# Side-chain substitutions in a minibinder for a Duganella response regulator

The target is a response regulator receiver domain-containing protein from Duganella.

Target sequence: MASQLASRKILIVDDNVDSVDLIADLLSMYGHVTAKAYGGAGGIETAIDFQPDVMLVDLGMPEVTGYAVVKKLRQYPQMDDVVMVAYTAWDDATTRKQTSIAGFDEHLAKPADIERLLEVISLTRPKSPVI

Starting binder: QSILEMVKEYPTLNLPDVSNFLILIFDAIQKGELTEKEFDETADLIQSLIEDPRIKRFAKIQLQKLKPILRREARKRANQ

Structure prediction before any mutation:
Amino acid sequence: MASQLASRKILIVDDNVDSVDLIADLLSMYGHVTAKAYGGAGGIETAIDFQPDVMLVDLGMPEVTGYAVVKKLRQYPQMDDVVMVAYTAWDDATTRKQTSIAGFDEHLAKPADIERLLEVISLTRPKSPVI
Amino acid sequence: QSILEMVKEYPTLNLPDVSNFLILIFDAIQKGELTEKEFDETADLIQSLIEDPRIKRFAKIQLQKLKPILRREARKRANQ
């Protein structure tokens, strides 16, 4: 039996309603607190209100892309500690470089098994030295 | 596609196994990767798992959520 570590606040942002609902339900069954956004604009708003520990963000959302979400949120100092994960069907080297440049901390290719999802949402960002 | 073969060979359907089954099936549906035969077999498999007394309640709850998704996708294919 895998130990259930600390419960985390996870925001899932994807325009596919069924994908968001599934992942949120699964992570909740593992003891995490989840919020859902069905598009990039809602994702930005919900991130500020919910203050997640981790965001799983799809890249190819209409109107406001996952790149735009991460770029906007990194402008907010209160979002500095949030782990931003690109969770996307695109896994080529160009896309992985683009997600790294955009400010994502991790890039997960869909579909990721539950063990990989749980591993990624346990990550923390390195904090600046107190000094 | 080997998704159905993977599920049939799992000896138990605990929470991680059910989670991975749901993730794989959902991704295949979204990508349009299921053939018509695989779609029908997946729907039958989900129904049989829901009815199987060996399957734990939490797994049945998650499997039940997949049924309307599959029916919606079947209707889209019939209308194409």

Every structure and effect here is a computer prediction; nothing has been measured in a laboratory.

## Helices 2 and 4 along the target's helices

Binder Ser19 lies against target Leu26 and Ile114 and hydrogen-bonds to Tyr30, while binder Arg72 forms a salt bridge with target Asp18. What do S19Q and R72Y do together?

Prediction: The pair is strongly deleterious, leaving no reliable binding mode, and the starting design remains the incumbent, or best so far. Glutamine may crowd a small site and tyrosine lacks arginine's charge, so either could be responsible.

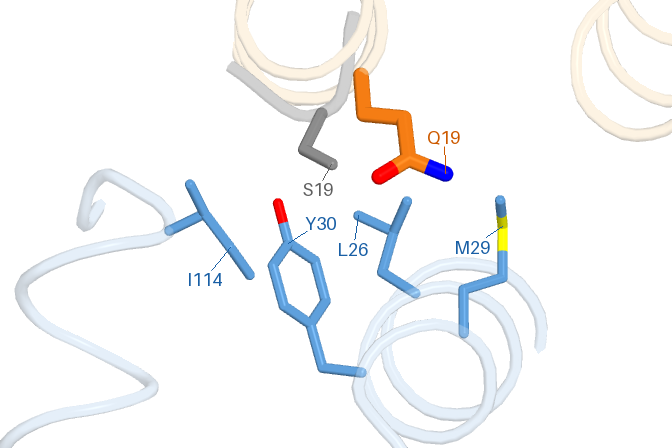
S19Q overlaid on the incumbent's pose, with the old side chain gray, the new one orange, and target Leu26, Met29, Tyr30 and Ile114 blue. Each close-up shows one of several predicted models, with close polar atoms joined by dashes; the text goes by what most predictions agree on, which may be fewer bonds.

Binder Ile69, on helix 4, rests against target Asp18. How does I69V fare?

Prediction: It is beneficial, and this mutant becomes the incumbent. Valine, one carbon smaller, only grazes Asp18, and binder Phe58 loses its contact with target Met29. These changes do not explain the gain.

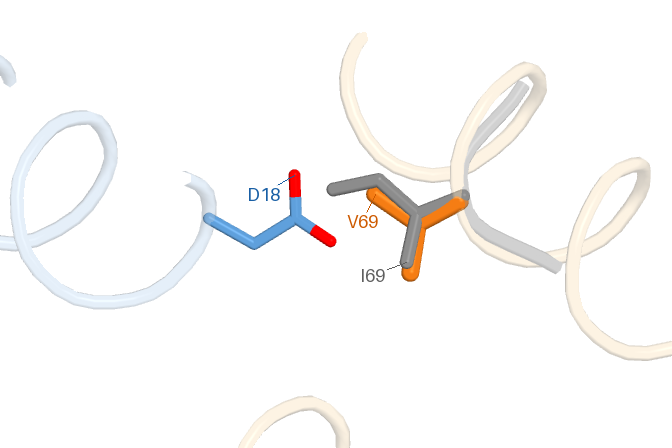
I69V beside target Asp18.

Binder Phe26, on helix 2, covers target Asp18 and Leu22, and binder Arg72 pairs with that same aspartate. What follows from F26A with R72W?

Prediction: The effect is severely deleterious, and the binder's placement becomes uncertain. Removing both a broad ring and a complementary charge probably strips support from around target Asp18.

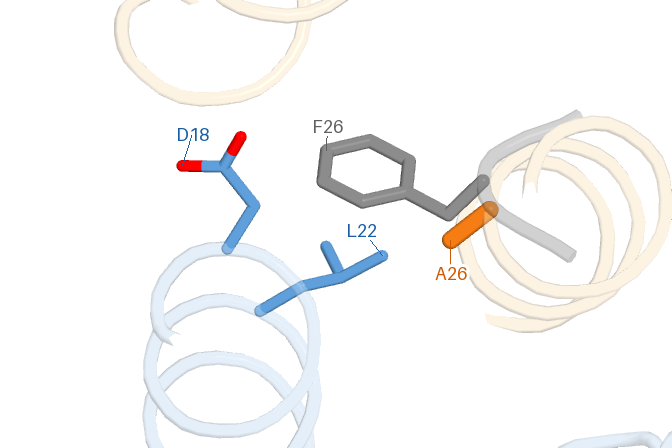
F26A beside target Asp18 and Leu22.

Binder Lys31, on helix 2, hydrogen-bonds to the backbone of target Lys110. What does K31M do?

Prediction: K31M is highly deleterious, with no dependable pose. Methionine is similarly long and flexible but cannot donate a hydrogen bond, suggesting that lysine's charged tip matters in this incumbent.

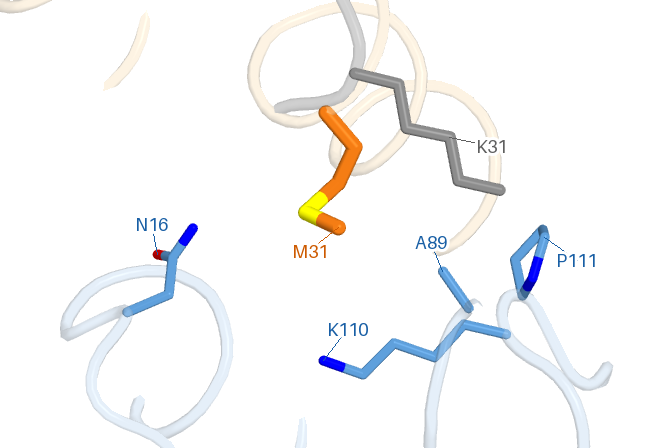
K31M near target Asn16, Ala89, Lys110 and Pro111.

Binder Lys65, on helix 4, makes a salt bridge with target Asp25. What is the effect of K65Y?

Prediction: Tyrosine is strongly deleterious, and no convincing complex emerges. The likely cost is the loss of a positive partner for the target's carboxylate.

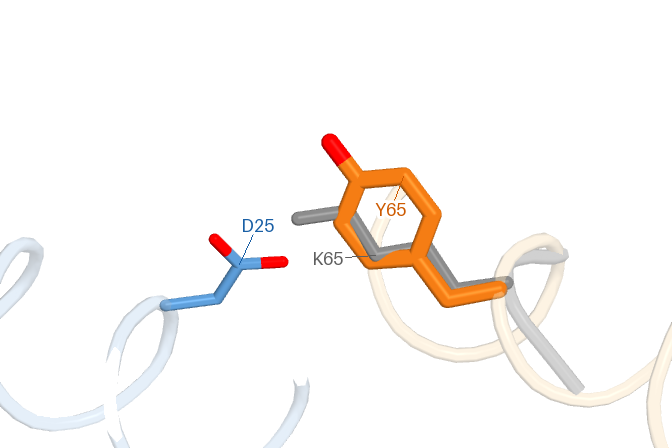
K65Y overlaid on the incumbent's pose beside target Asp25.

## Around the contact face of helix 2

Binder Leu15 nestles against target Met29 and Tyr30, while binder Ser19 meets target Leu26, Tyr30 and Ile114. How do L15K and S19D fare together?

Prediction: They are severely deleterious, leaving the pose unresolved. Both bring charges to a largely nonpolar patch, where shedding their surrounding water is probably costly.

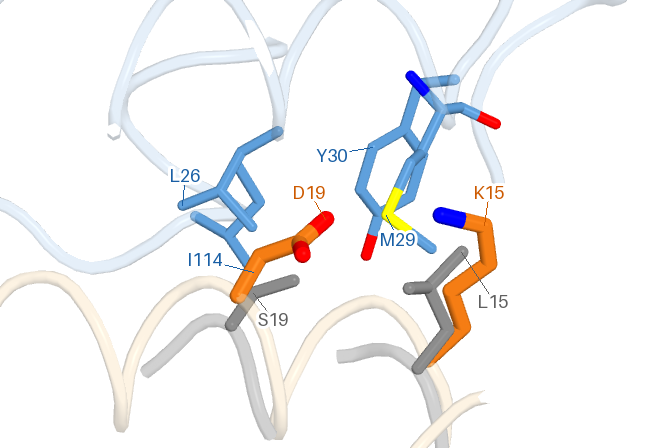
L15K and S19D overlaid on the incumbent's pose near target Leu26, Met29, Tyr30 and Ile114.

The binder's Leu22 touches the target's own Leu22. What happens with L22Y?

Prediction: A large deleterious effect follows, and the binder cannot be placed reliably. A rigid ring with a polar hydroxyl may not fit the space that leucine fills.

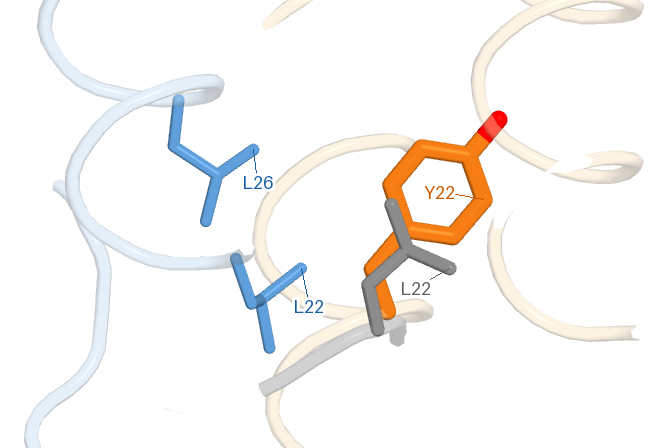
L22Y near target Leu22 and Leu26.

Binder Leu15 contacts target Met29 and Tyr30, binder Phe26 covers target Asp18 and Leu22, and binder Val69 brushes that aspartate. What do L15F, F26A and V69L do?

Prediction: The combination is highly deleterious, with no trustworthy pose. Both mutants containing F26A fare badly, which points to the missing ring, although neither isolates it.

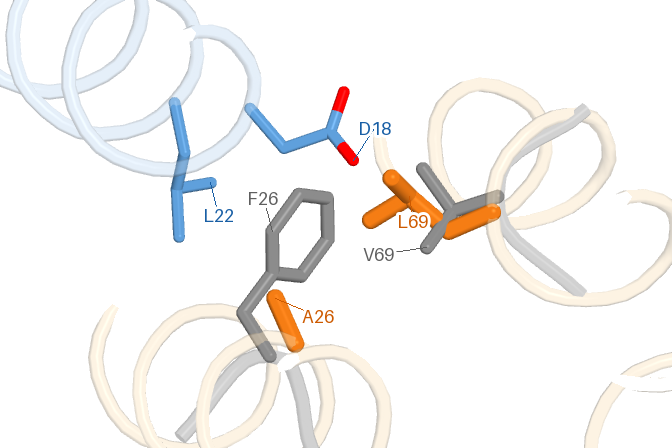
F26A and V69L overlaid on the incumbent's pose beside target Asp18 and Leu22.

Binder Ser19 meets target Leu26, Tyr30 and Ile114. Binder Asn20 lies on target Asp113 and Ile114, hydrogen-bonding to the latter's backbone, and binder Gln30 touches target Asn16. What comes of S19V, N20M and Q30T?

Prediction: Together they are strongly deleterious, and the binding mode is uncertain. Valine and methionine cannot reproduce the old side-chain hydrogen bonds, and the beta-branched valine and threonine may also destabilize the helix.

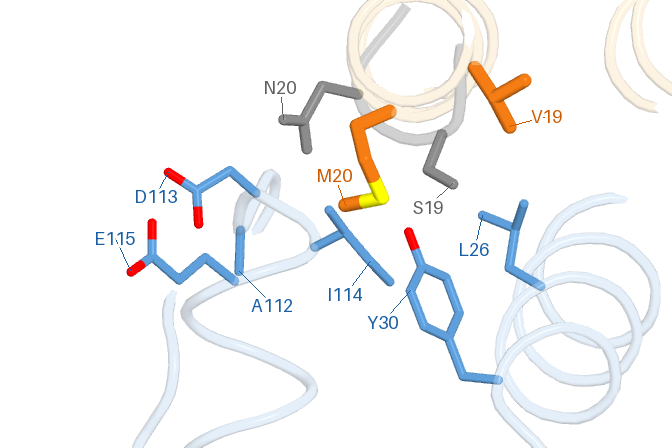
S19V and N20M overlaid on the incumbent's pose near target Leu26, Tyr30, Asp113 and Ile114.

Binder Pro16 skims target Tyr30 and Ile114, while binder Gln30 leans on target Asn16. How do P16A and Q30M fare?

Prediction: The pair is beneficial, and both substitutions join the incumbent. Binder Ala16 hydrogen-bonds through its backbone to target Tyr30, while binder Met30 hardly reaches target Asn16. Binder Phe26, Phe58 and Gln62 gain contacts with target Ser19, Met29 and Asp25, respectively. The hydrogen bonds from binder Ser19 and Lys31 to the target disappear, as does the contact between the two Leu22 residues. Removing proline's backbone constraint may let helix 2 settle differently, but Q30M could also contribute.

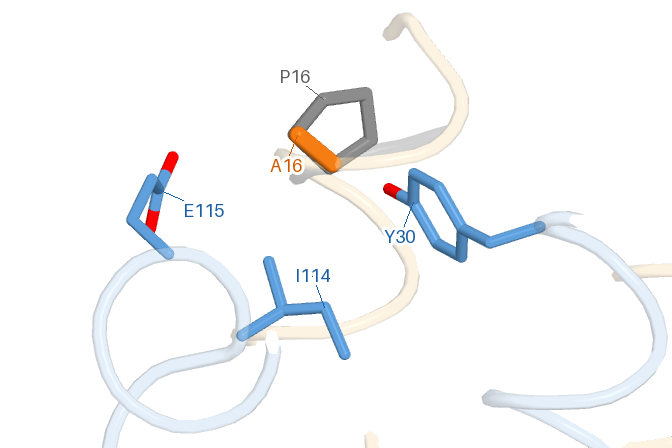
P16A near target Tyr30, Ile114 and Glu115.

Binder Leu15 touches target Met29 and Tyr30, binder Leu24 grazes target Pro111, and binder Phe58 rests on target Met29. What is the effect of L15F, L24R and F58V?

Prediction: This set is deleterious. Binder Phe15 keeps leucine's partners and binder Arg24 gains a salt bridge with target Asp113. However, binder Val58 scarcely reaches target Met29, and binder Gln62 parts from target Asp25. The lost packing along helix 4 may outweigh the new charge pair.

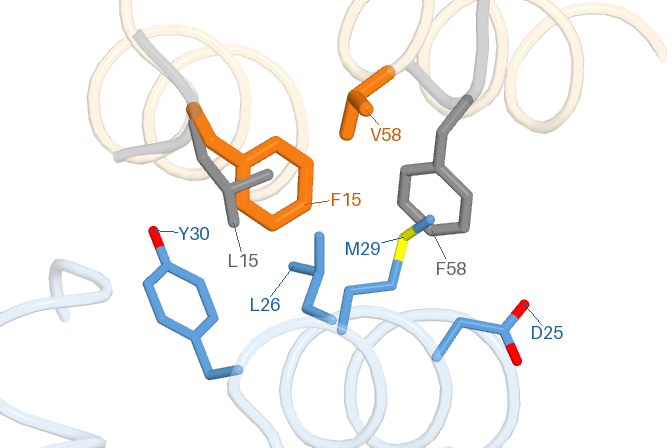
L15F and F58V near target Asp25, Leu26, Met29 and Tyr30.

## The contact helices and their surroundings

Binder Gln47, on helix 3, has no persistent contact with the target. What does Q47E do?

Prediction: The substitution is deleterious. Glutamate also stays clear of the target, so contacts offer no explanation.

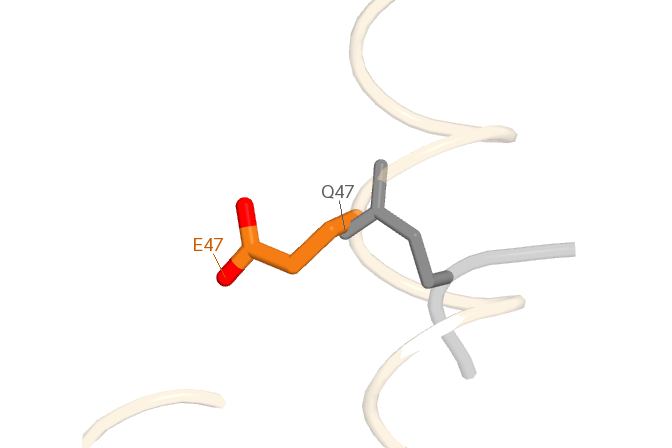
Q47E, with no target residue close enough to show.

On helix 2, binder Ile23 sits against target Leu26 and Ile114, and binder Asp27 against target Pro111. What happens with I23V and D27N?

Prediction: These modest chemical changes are severely deleterious, leaving no credible pose. Valine may underfill the hydrophobic patch, or the aspartate's charge may matter in a way its packing does not reveal.

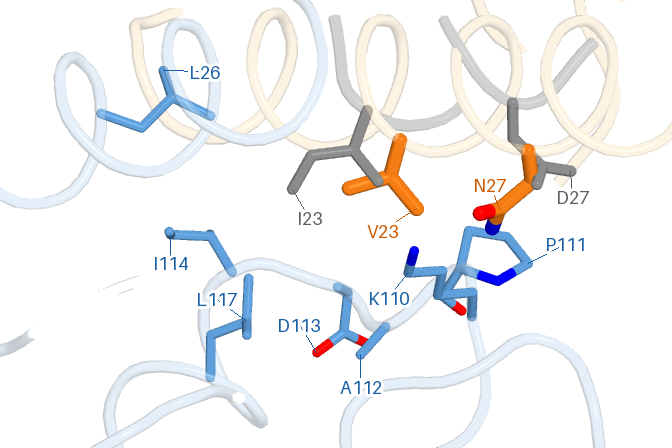
I23V and D27N overlaid on the incumbent's pose near target Leu26, Lys110, Pro111 and Ile114.

Binder Ser19 touches target Leu26 and Ile114. Binder Asn20 lies on target Asp113 and Ile114, hydrogen-bonding to the Ile114 backbone and Glu115, and binder Val69 now rests on target Asp18. How do S19W, N20Y and V69H fare?

Prediction: The trio is strongly deleterious, with no well-defined complex. Large rings probably crowd the close approach of helix 2 and disrupt asparagine's hydrogen bonds, though histidine's share is unknown.

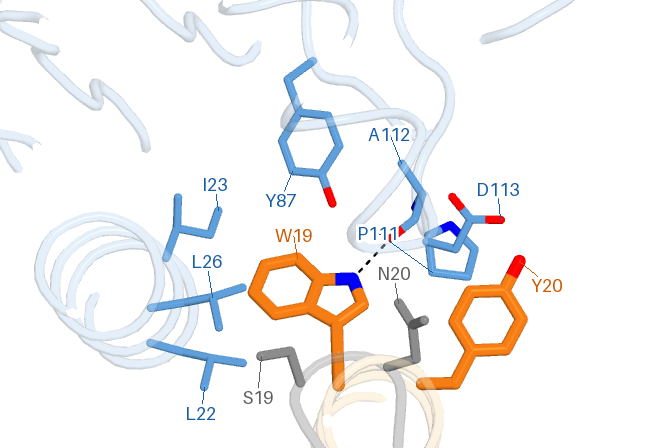
S19W and N20Y near target Leu22, Leu26, Pro111 and Asp113.

Binder Pro11 occupies a loop without lasting target contacts. What follows from P11K?

Prediction: Lysine is deleterious here and finds no steady partner on the target. The contacts give no reason, though proline's rigidity may help shape the loop.

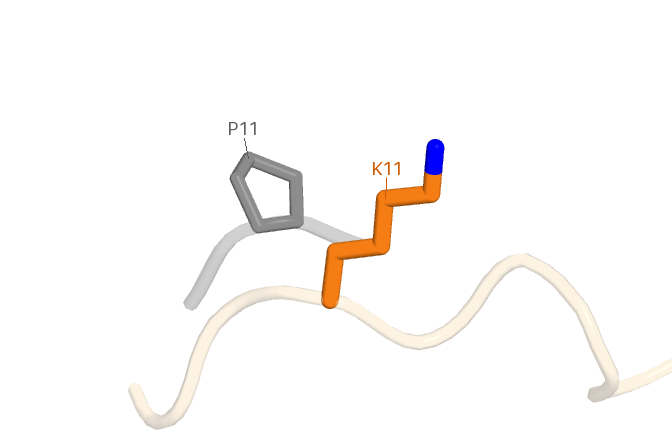
P11K, with no target residue in drawing range.

Binder Lys65 still pairs with target Asp25. What does K65Q do?

Prediction: It is highly deleterious, and the pose becomes unreliable. Since neither flexible, polar glutamine nor aromatic tyrosine stands in for lysine, the positive charge is probably what counts.

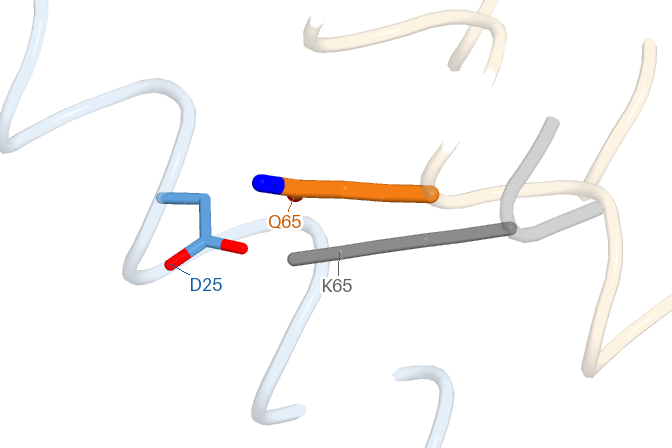
K65Q beside target Asp25.

Binder Ile50 and Glu51 lie in a loop and binder Pro68 in helix 4, none in steady contact with the target. What comes of I50T, E51P and P68V?

Prediction: The combination is strongly beneficial and gives the new incumbent. None of the new residues steadily touches the target, but binder Phe58 gains target Leu26, while binder Ile23 loses target Ile114. Removing a helical proline and stiffening the loop may position helix 4 better, although the individual contributions cannot be separated.

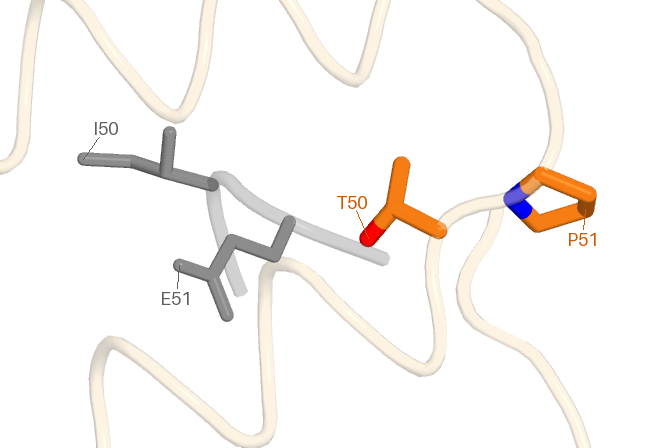
I50T and E51P, with the old binder overlaid on the new pose and no target residue close enough to show.

## The whole interface

The best design carries I69V, P16A, Q30M, I50T, E51P and P68V, and is predicted to be far better than the start.

Final binder: QSILEMVKEYPTLNLADVSNFLILIFDAIMKGELTEKEFDETADLIQSLTPDPRIKRFAKIQLQKLKVVLRREARKRANQ

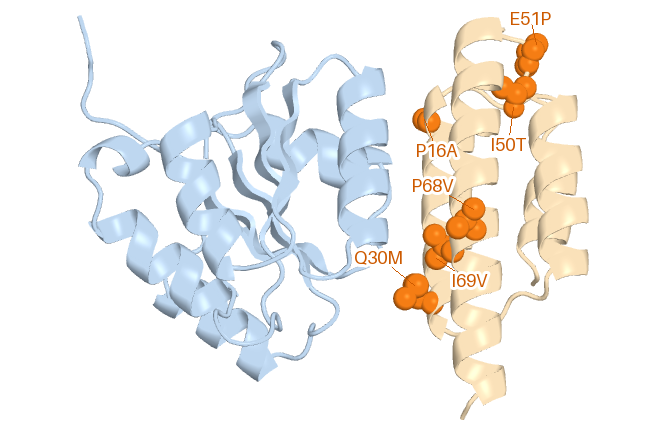
The final complex, with the target pale blue, the binder pale orange and the substituted side chains as orange spheres.

On binder helix 2, the predictions favor nonpolar side chains: Leu15 against target Met29 and Tyr30, binder Ile23 against target Leu26, and the ring of binder Phe26 across target Asp18, Ser19 and Leu22. Between them, they favor small residues at binder positions 16 and 19, and Asn20 for its hydrogen bonds to the target's Ile114 backbone and Glu115. Binder Asp27 stays against target Pro111.

On helix 4, they favor positive charges, with binder Lys65 facing target Asp25 and binder Arg72 facing target Asp18. The case for Lys65 is clearer because it is substituted alone. Binder Phe58 supplies a ring over target Asp25, Leu26 and Met29, binder Gln62 hydrogen-bonds to target Asp25, and valine is preferred to isoleucine at binder position 69.

The predictions disfavor neutralizing binder Lys65, as well as the single substitutions K31M, L22Y, Q47E and P11K. Combined mutants also suggest avoiding bulk or charge at binder position 19 and keeping the rings at 26 and 58. Backbone shape appears to matter too, since the largest predicted gain comes from residues with no steady target contact.